The target was a bacterial soluble epoxide hydrolase.

Target sequence: MTHRSRLHGLALLDAGIPGITLPDSVPTTPEQAWKTWHFAFHLVPDLPETLLAGREREYVGWFLKAKTLSSDTFDDAEIERYAASVAADGGLRASLAYYRYAAESARKNHEALEQERLTVPVLGISGSHGSIPDMGASLRPWADQTTGIVVPDAGHFIPDEQPDAVAAALDDFVTEAD

Starting binder sequence: MEYEFEEFAKKFIKRLSKYYKKNGVEFTPENDNTARIKRKGGKSYKLFIYYNPFDNYIVFITDDDDDDDDLKLFFLL

Here is the predicted structure of the unmutated complex.
Amino acid sequence: MTHRSRLHGLALLDAGIPGITLPDSVPTTPEQAWKTWHFAFHLVPDLPETLLAGREREYVGWFLKAKTLSSDTFDDAEIERYAASVAADGGLRASLAYYRYAAESARKNHEALEQERLTVPVLGISGSHGSIPDMGASLRPWADQTTGIVVPDAGHFIPDEQPDAVAAALDDFVTEAD
Amino acid sequence: MEYEFEEFAKKFIKRLSKYYKKNGVEFTPENDNTARIKRKGGKSYKLFIYYNPFDNYIVFITDDDDDDDDLKLFFLL
């Protein structure tokens, strides 16, 4: 028995996981590229650091605005606060290192799921304008029990864009896991 | 870095707390990325919220006595 036996459920919100919720193919349209380009870019050695140094505010600001349905979801103070963390000494390097570690973990998880499916209930939450159109459908091959929902009027940052809908979905999910 | 990721999780927990308060459910934030939920007469559960602004949120629902170090190795952390 593994220490993972205490897990009752897993919820994933517009989560891009290579080989699981993200396709392995190269995007063929601008809209597809817009949704997934950053996964490849952030993994390239050294180049993101070179290109983004000194432009962290512009990059973070673009990401937060472009990936939300309403461009005023994050105010300027919030954007500056998030950008300042990335721009701080060593911040960009640390953010890319963390992202690269998460990508390695996703690869290991994909290999494990090829051997044994998830047995706990899984909830996939998509935004109607998010990056992953149907999290439930994308997760279903990898889990025995999958529930998918699509939150209307939400992009990538679903908890910031539709907080009550997300809370209700999680509450229903926790109740069902009981 | 961990701090900026926990800021997003902290905001998420605040929103959950506001929702659960309206609905009369016991919701107890513990740190920037964890909280406990207990319905009257029901089990108590622990939520671990991991956030990456490029990959969005992952929420683990566990027994209320679990250690978050174990979850960091489970899938994405």

All structures and binding outcomes described here were predicted by computation, and none was measured in an assay.

## Design 1

The binder received tryptophan in place of Thr62, a strand residue that lay against target Leu7. Next to the working design, initially the starting sequence, this variant was predicted to bind about equally well and was not kept. The larger ring reached target Arg6 as well as Leu7, while binder Asn52 lost contact with target Tyr98.

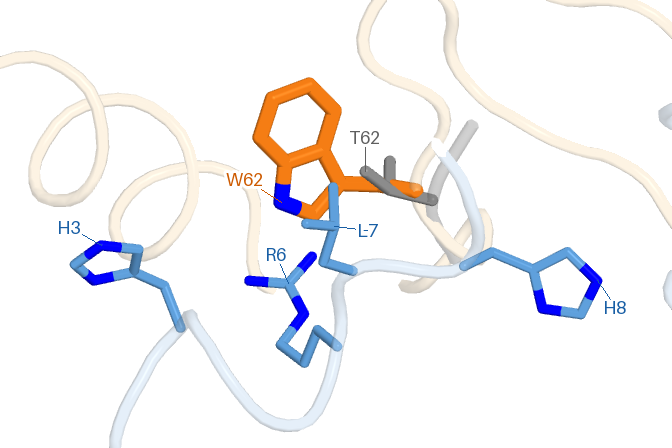
Tryptophan (orange) in place of binder Thr62 (gray), with target His3, Arg6, Leu7 and His8 (blue). Each close-up shows one of several predicted models, with close polar atoms joined by dashes; only those that persist from model to model count as bonds in the text.

## Design 2

Histidine was introduced in place of Arg15, which extended from the binder's first helix to form a salt bridge with target Asp160, hydrogen-bond to the Pro159 backbone and touch Pro163. Predicted affinity was essentially unaltered. Histidine retained only the Pro163 contact, suggesting that the arginine's polar bonds contributed little net benefit.

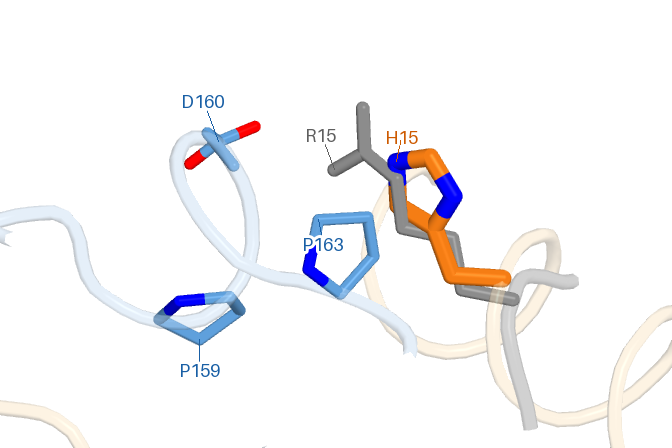
Histidine in place of binder Arg15, with target Pro159, Asp160 and Pro163.

## Design 3

This design had serine in place of Phe8, asparagine in place of Tyr19, and phenylalanine in place of both Tyr45 and Leu73. On the target, Phe8 had touched Phe74 and Tyr82, and Tyr19 had touched Ala167 and Ala168. Tyr45 had met His8 and Val174 and hydrogen-bonded to Asp178, while Leu73 had no stable partner.

Versus the working design, predicted binding was far worse. Ser8 hydrogen-bonded to target Tyr82 but lost Phe74, Asn19 lost Ala168, and Phe45 lost Val174 and the hydrogen bond. Reduced aromatic coverage by the first helix was a plausible cause, although no replacement was isolated.

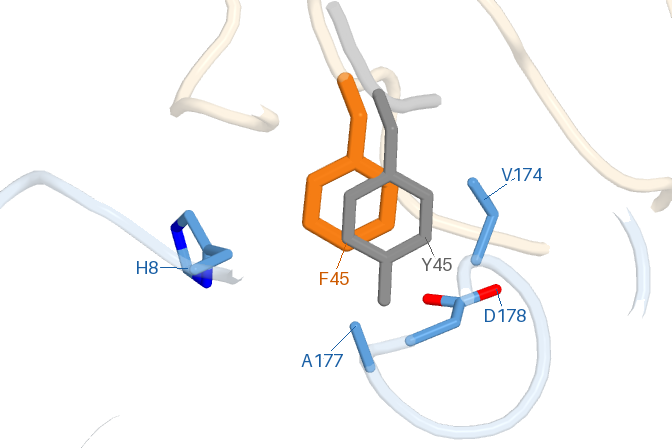
Phenylalanine in place of binder Tyr45, with target His8, Val174, Ala177 and Asp178.

## Design 4

The binder received threonine in place of Phe8, leucine in place of Phe12, isoleucine in place of Tyr20 and glutamate in place of Asp55. Phe8 had adjoined target Phe74 and Tyr82, and Phe12 had covered target Leu13, Pro159, Val166 and Leu170. Tyr20 had hydrogen-bonded to target Asp171, and Asp55 had touched target Phe39.

With these replacements, predicted binding went down. Thr8 traded its aromatic neighbours for a hydrogen bond to target Asp160, and Leu12 gained Ala167 but lost Leu13 and Pro159. Ile20 touched target Asp171 and Val174 without a hydrogen bond, and Glu55 made only glancing contacts. Smaller side chains probably filled the hydrophobic surface less well than the rings had.

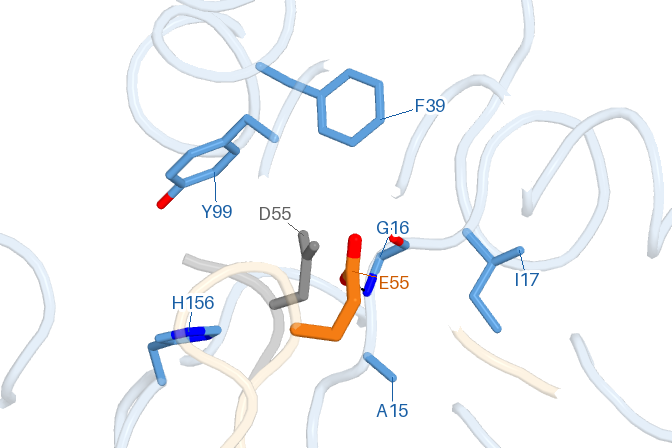
Glutamate in place of binder Asp55, with target Ala15, Gly16, Ile17, Phe39, Tyr99 and His156.

## Design 5

The replacements were tyrosine in place of Phe8, tryptophan in place of Tyr19, leucine in place of Phe54 and glutamate in place of Tyr57. The first two had lain against target Phe74 and Tyr82, and Ala167 and Ala168, respectively. Loop residue Phe54 had touched target His42, Tyr59, Phe63 and Tyr99. Tyr57 had paired its backbone with target Leu13 and touched Pro159.

The binder ended up with about the same predicted strength as the working design. Tyr8 kept only target Tyr82, and Leu54 only Phe63 and Tyr99. Glu57 preserved the backbone pairing but approached the like-charged target Asp160. Trp19 spread onto target Asp164 and Asp171, possibly offsetting these drawbacks.

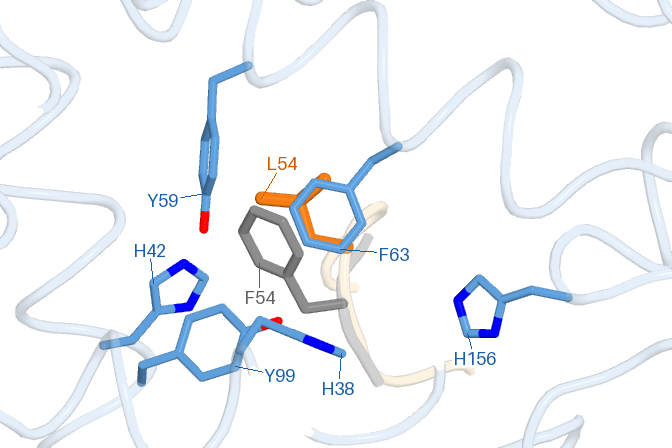
Leucine in place of binder Phe54, with target His38, His42, Tyr59, Phe63, Tyr99 and His156.

## Design 6

This design had lysine in place of Asn52, glutamate in place of Asp70, serine in place of Leu73 and tyrosine in place of Phe75. Asn52 had touched target Tyr98, and Asp70 target His3. Leu73 had no stable partner, and Phe75 only grazed target Ser105 and Asn109.

The prediction placed it level with the working design. Lys52 hydrogen-bonded to target Tyr98 and the Gly16 backbone, while the other new residues made no lasting contact. The binder's C-terminal region appeared tolerant of change.

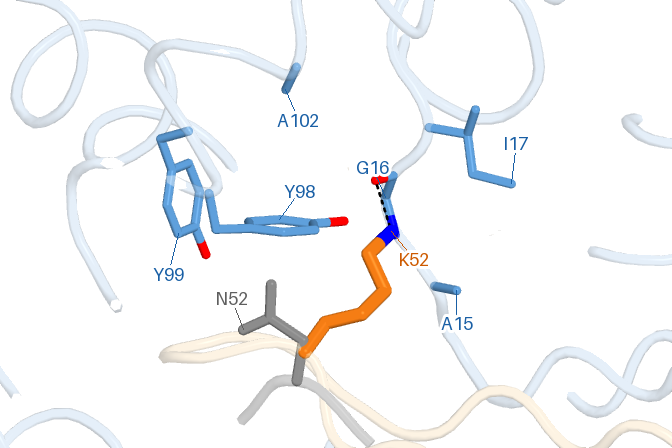
Lysine in place of binder Asn52, with target Ala15, Gly16, Ile17, Tyr98, Tyr99 and Ala102.

## Design 7

The binder received tyrosine in place of Phe8, proline in place of Tyr20, lysine in place of Tyr57 and isoleucine in place of Leu73. Phe8 had adjoined target Phe74 and Tyr82, Tyr20 had bonded to target Asp171, and Tyr57 had paired with target Leu13. Leu73 had been free of lasting contacts.

Next to the working design, this variant was predicted to bind worse. Tyr8 again kept only target Tyr82, Pro20 made no stable contact, and Lys57 lost the backbone pairing. Binder Asp63 also lost its pairing with target Arg6. Because Tyr8 had been tolerated in design 5, a helix disturbed by proline or a loosened strand was the likelier cause.

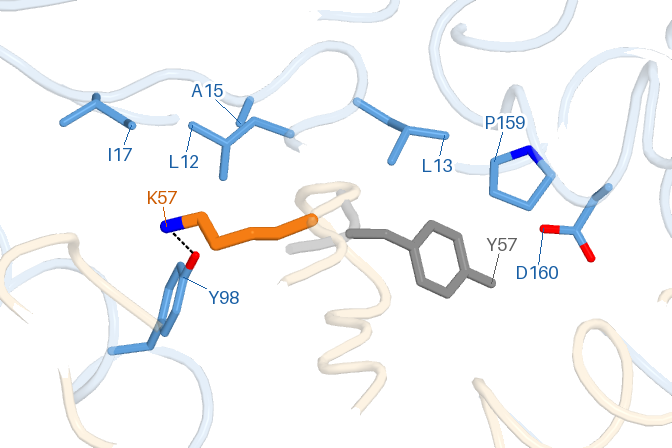
Lysine in place of binder Tyr57, with target Leu12, Leu13, Ala15, Ile17, Tyr98, Pro159 and Asp160.

## Design 8

Alanine was introduced in place of Leu77, the binder's last residue, which only brushed target Ser105. Predicted affinity was about the same. Ala77 hydrogen-bonded to Ser105 through its backbone, and the leucine side chain appeared dispensable.

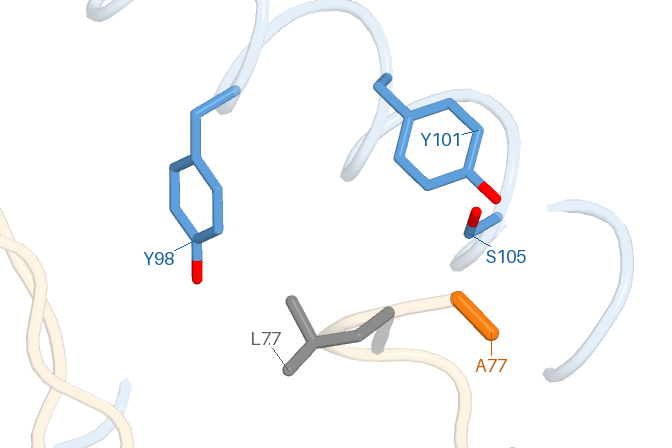
Alanine in place of binder Leu77, with target Tyr98, Tyr101 and Ser105.

## Design 9

The replacements were phenylalanine in place of Leu16, alanine in place of Lys43, aspartate in place of Tyr45 and serine in place of Asn56. On the target, Leu16 had touched Ala167 and Leu170, and Lys43 had grazed Asp178. Tyr45 had met His8, Val174 and Asp178, and Asn56 had bonded to the backbones of Leu13 and His156.

Versus the working design, the variant was predicted to bind about equally well. Phe16 added target Val166, but binder Phe12 lost both Val166 and Leu170, suggesting that the two rings competed for one surface. Asp45 hydrogen-bonded to target His8 while nearing the like-charged Asp178, and Ser56 still bonded to target Leu13 and His156.

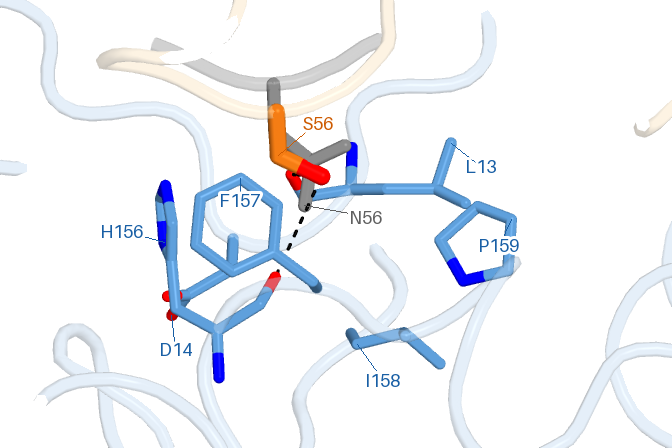
Serine in place of binder Asn56, with target Leu13, Asp14, His156, Phe157, Ile158 and Pro159.

## Design 10

Valine was introduced in place of Ile61, a strand residue that paired its backbone with target His8 and Gly9 and lay against both, as well as Phe173 and Val174. With this replacement, predicted binding went up, and the variant became the working design.

Val61 kept the pairing and all packing except that with His8. Elsewhere, binder Glu4 reached target Tyr82, binder Ile37 reached target Val174, and binder Asn56 bonded to the target Asp14 backbone. Valine favours strands just as isoleucine does, and being one carbon smaller it may have let the binder seat more closely.

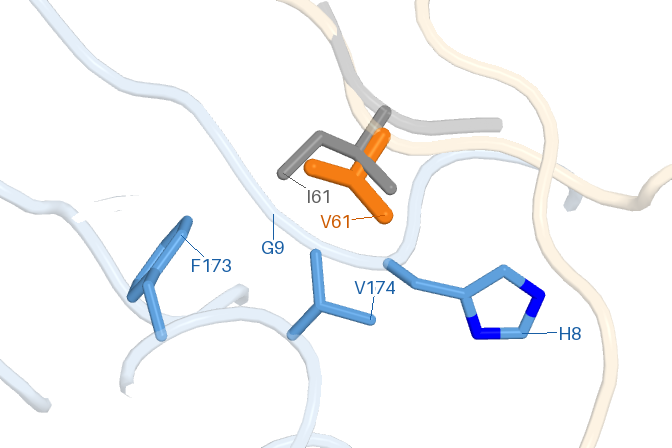
Valine in place of binder Ile61, with target His8, Gly9, Phe173 and Val174.

## Design 11

This design had phenylalanine in place of both Tyr3 and Tyr20, glutamate in place of Asp55 and alanine in place of Asp66. In the working design, Tyr3 had no stable partner, and Tyr20 touched target Asp171 and bonded to the Ala167 backbone. Asp55 grazed target Leu13 and Ala15, and Asp66 formed a salt bridge with target Arg6.

The result was a stronger predicted binder, and all four replacements were carried forward. Glu55 touched target Ala106 and hydrogen-bonded to Asn109, while neighbouring binder Phe54 gained a backbone pairing with target Gly16. Phe20 stayed against target Asp171, whereas Phe3 and Ala66 made only faint contacts. A better-seated loop may have helped, but Glu55 had also appeared in design 4, with weaker predicted binding, and could not be credited alone.

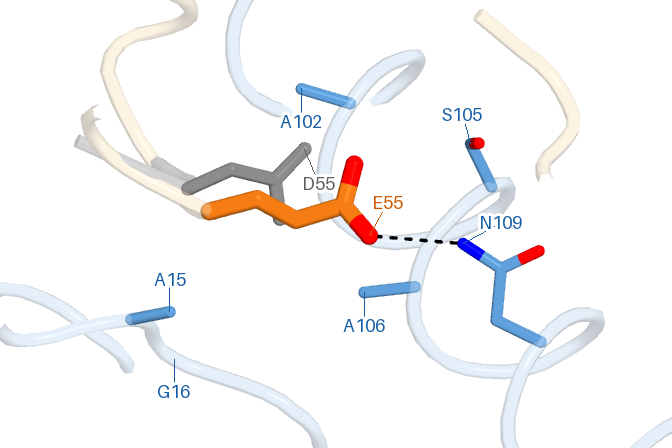
Glutamate in place of binder Asp55, with target Ala15, Gly16, Ala102, Ser105, Ala106 and Asn109.

## Design 12

The binder received tyrosine in place of Arg15, phenylalanine in place of Leu16, leucine in place of Ile37 and isoleucine in place of Val59. On the target, Arg15 had bridged to Asp160 and touched Pro163, Leu16 had met Ala167 and Leu170, Ile37 had grazed Val174, and Val59 had paired with Ala11.

The prediction placed this variant below the working design. Tyr15 kept only target Pro163, Phe16 added Val166, and Ile59 added Leu170. Earlier designs had tolerated both Phe16 and loss of the salt bridge, so the contacts gave no clear explanation, though the combined bulk near Leu170 may have been excessive.

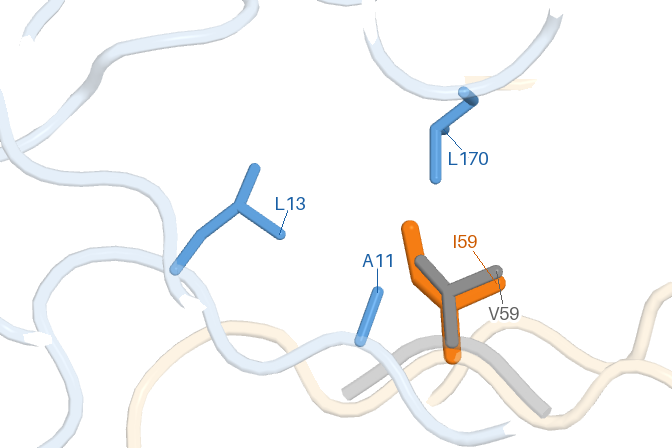
Isoleucine in place of binder Val59, with target Ala11, Leu13 and Leu170.

## Design 13

The replacements were tryptophan in place of Phe20, glutamate in place of Arg39, histidine in place of Phe54 and threonine in place of Asp63. Phe20 had touched target Asp171, and Arg39 had bridged to it and bonded to Thr175. Phe54 had paired with target Gly16 and covered a broad patch including Pro18, Phe39, Tyr99 and Ala102. Asp63 had formed backbone bonds and a salt bridge with target Arg6.

Next to the working design, the variant was predicted to bind worse. Trp20 added target Leu170, but His54 kept only Tyr99 and Ala102, and Thr63 lost the salt bridge. Glu39 put a negative charge beside target Asp171, and this switch from attraction to repulsion plausibly contributed.

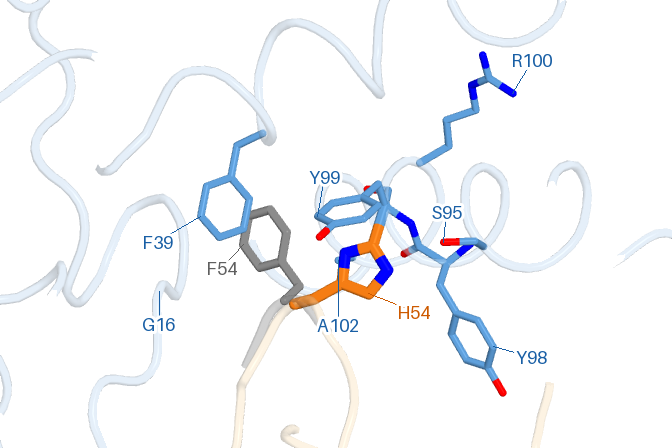
Histidine in place of binder Phe54, with target Gly16, Phe39, Ser95, Tyr98, Tyr99, Arg100 and Ala102.

## Design 14

Threonine was introduced in place of Phe54, the loop residue paired with target Gly16 and spread over the surrounding patch. Predicted affinity was essentially unaltered, so phenylalanine stayed. Thr54 covered less surface but kept the pairing and contacts with target Phe39, Tyr99 and Ala102. The ring therefore appeared unnecessary, consistent with the leucine tolerated in design 5.

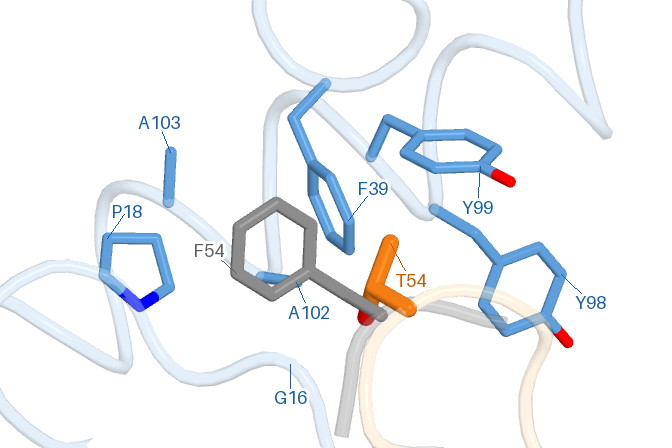
Threonine in place of binder Phe54, with target Gly16, Pro18, Phe39, Tyr98, Tyr99, Ala102 and Ala103.

## Design 15

This design had phenylalanine in place of Lys11, arginine in place of Phe20, leucine in place of Pro53 and phenylalanine in place of Asp65. On the target, Lys11 had formed salt bridges with Glu78 and Asp160, and Asp65 with Arg6. Phe20 had touched Asp171, and Pro53 had lain against Tyr98 and Tyr99.

Versus the working design, predicted binding was far worse, and the binder shifted on the target. Phe11 moved to target Arg81 and Tyr82, Leu53 moved to Val86, and Phe65 only skimmed Arg6. Arg20 found no stable partner. Binder Phe8 and Phe12 also lost some packing, suggesting that the replacements together unseated the first helix.

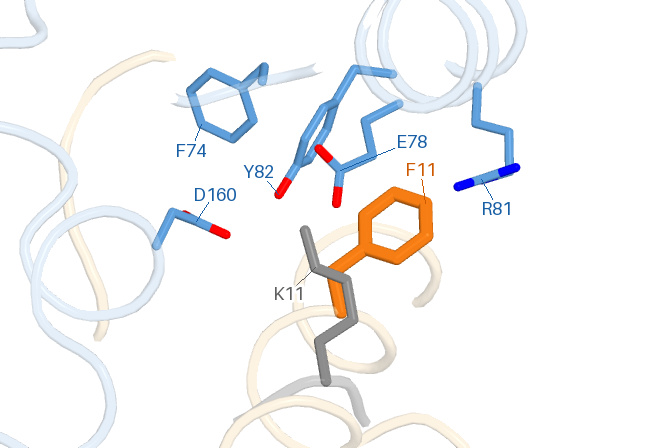
Phenylalanine in place of binder Lys11, with target Phe74, Glu78, Arg81, Tyr82 and Asp160.

## Design 16

Arginine was introduced in place of Lys22, a helix residue in marginal contact with target Asp164. With this replacement, predicted binding stayed flat, and it was not kept. Arg22 formed a salt bridge with Asp164, but such pairs at the edge of an interface compete with water and may add little.

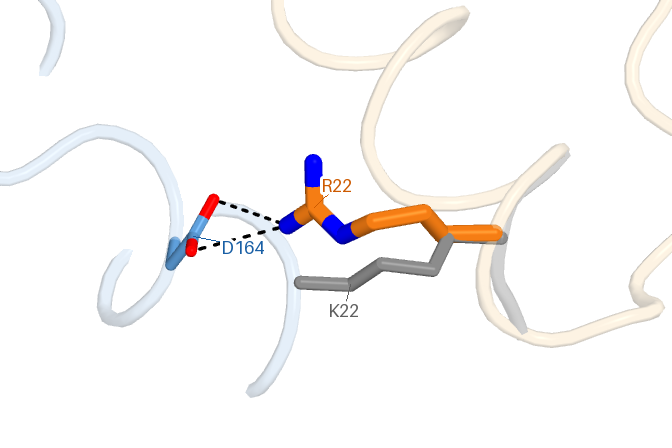
Arginine in place of binder Lys22, with target Asp164.

## Final design

Design 11 was the best overall, with a confidently modelled interface and far better predicted binding than the start. It combined Val61 with Phe3, Phe20, Glu55 and Ala66.

Final binder sequence: MEFEFEEFAKKFIKRLSKYFKKNGVEFTPENDNTARIKRKGGKSYKLFIYYNPFENYIVFVTDDDADDDDLKLFFLL

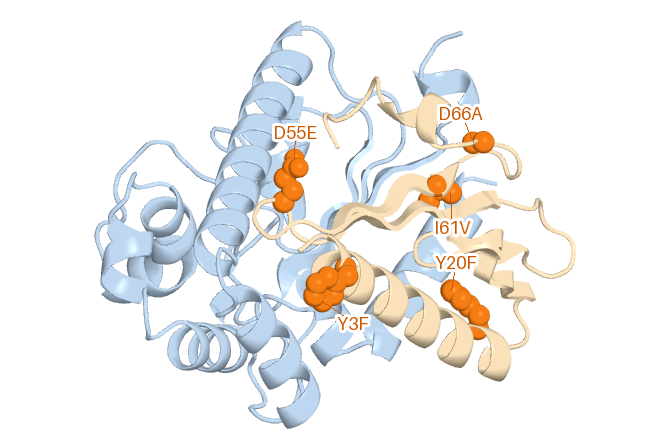
The final complex, with the target in pale blue, the binder in pale orange and side chains differing from the start as orange spheres.

## What the predictions favoured

The predictions favoured a binder strand, residues 57 to 63, paired by its backbone with target residues 6 to 13. Valine was preferred to isoleucine at binder position 61, the only benefit traced to a single replacement.

On the first helix, they favoured an aromatic ring at position 8 against target Tyr82, with Phe12 and Leu16 covering the hydrophobic surface around target Leu170. Tyrosine or tryptophan suited position 19, and phenylalanine or tyrosine suited position 20. The best design also matched charges, with binder Lys11 facing target Glu78 and Asp160, binder Arg39 facing target Asp171, and binder Asp63 and Asp65 facing target Arg6. Its Glu55 reached target Asn109, while positions 54, 62 and 77 tolerated large changes in size.

Although these changes were only tried in combination, the predictions argued against small polar residues at binder position 8, proline at 20, added bulk at 15, 16 and 59 together, removal of the charges at 11 and 65, and an acid at 39. Extra contacts at the periphery did not by themselves improve predicted binding.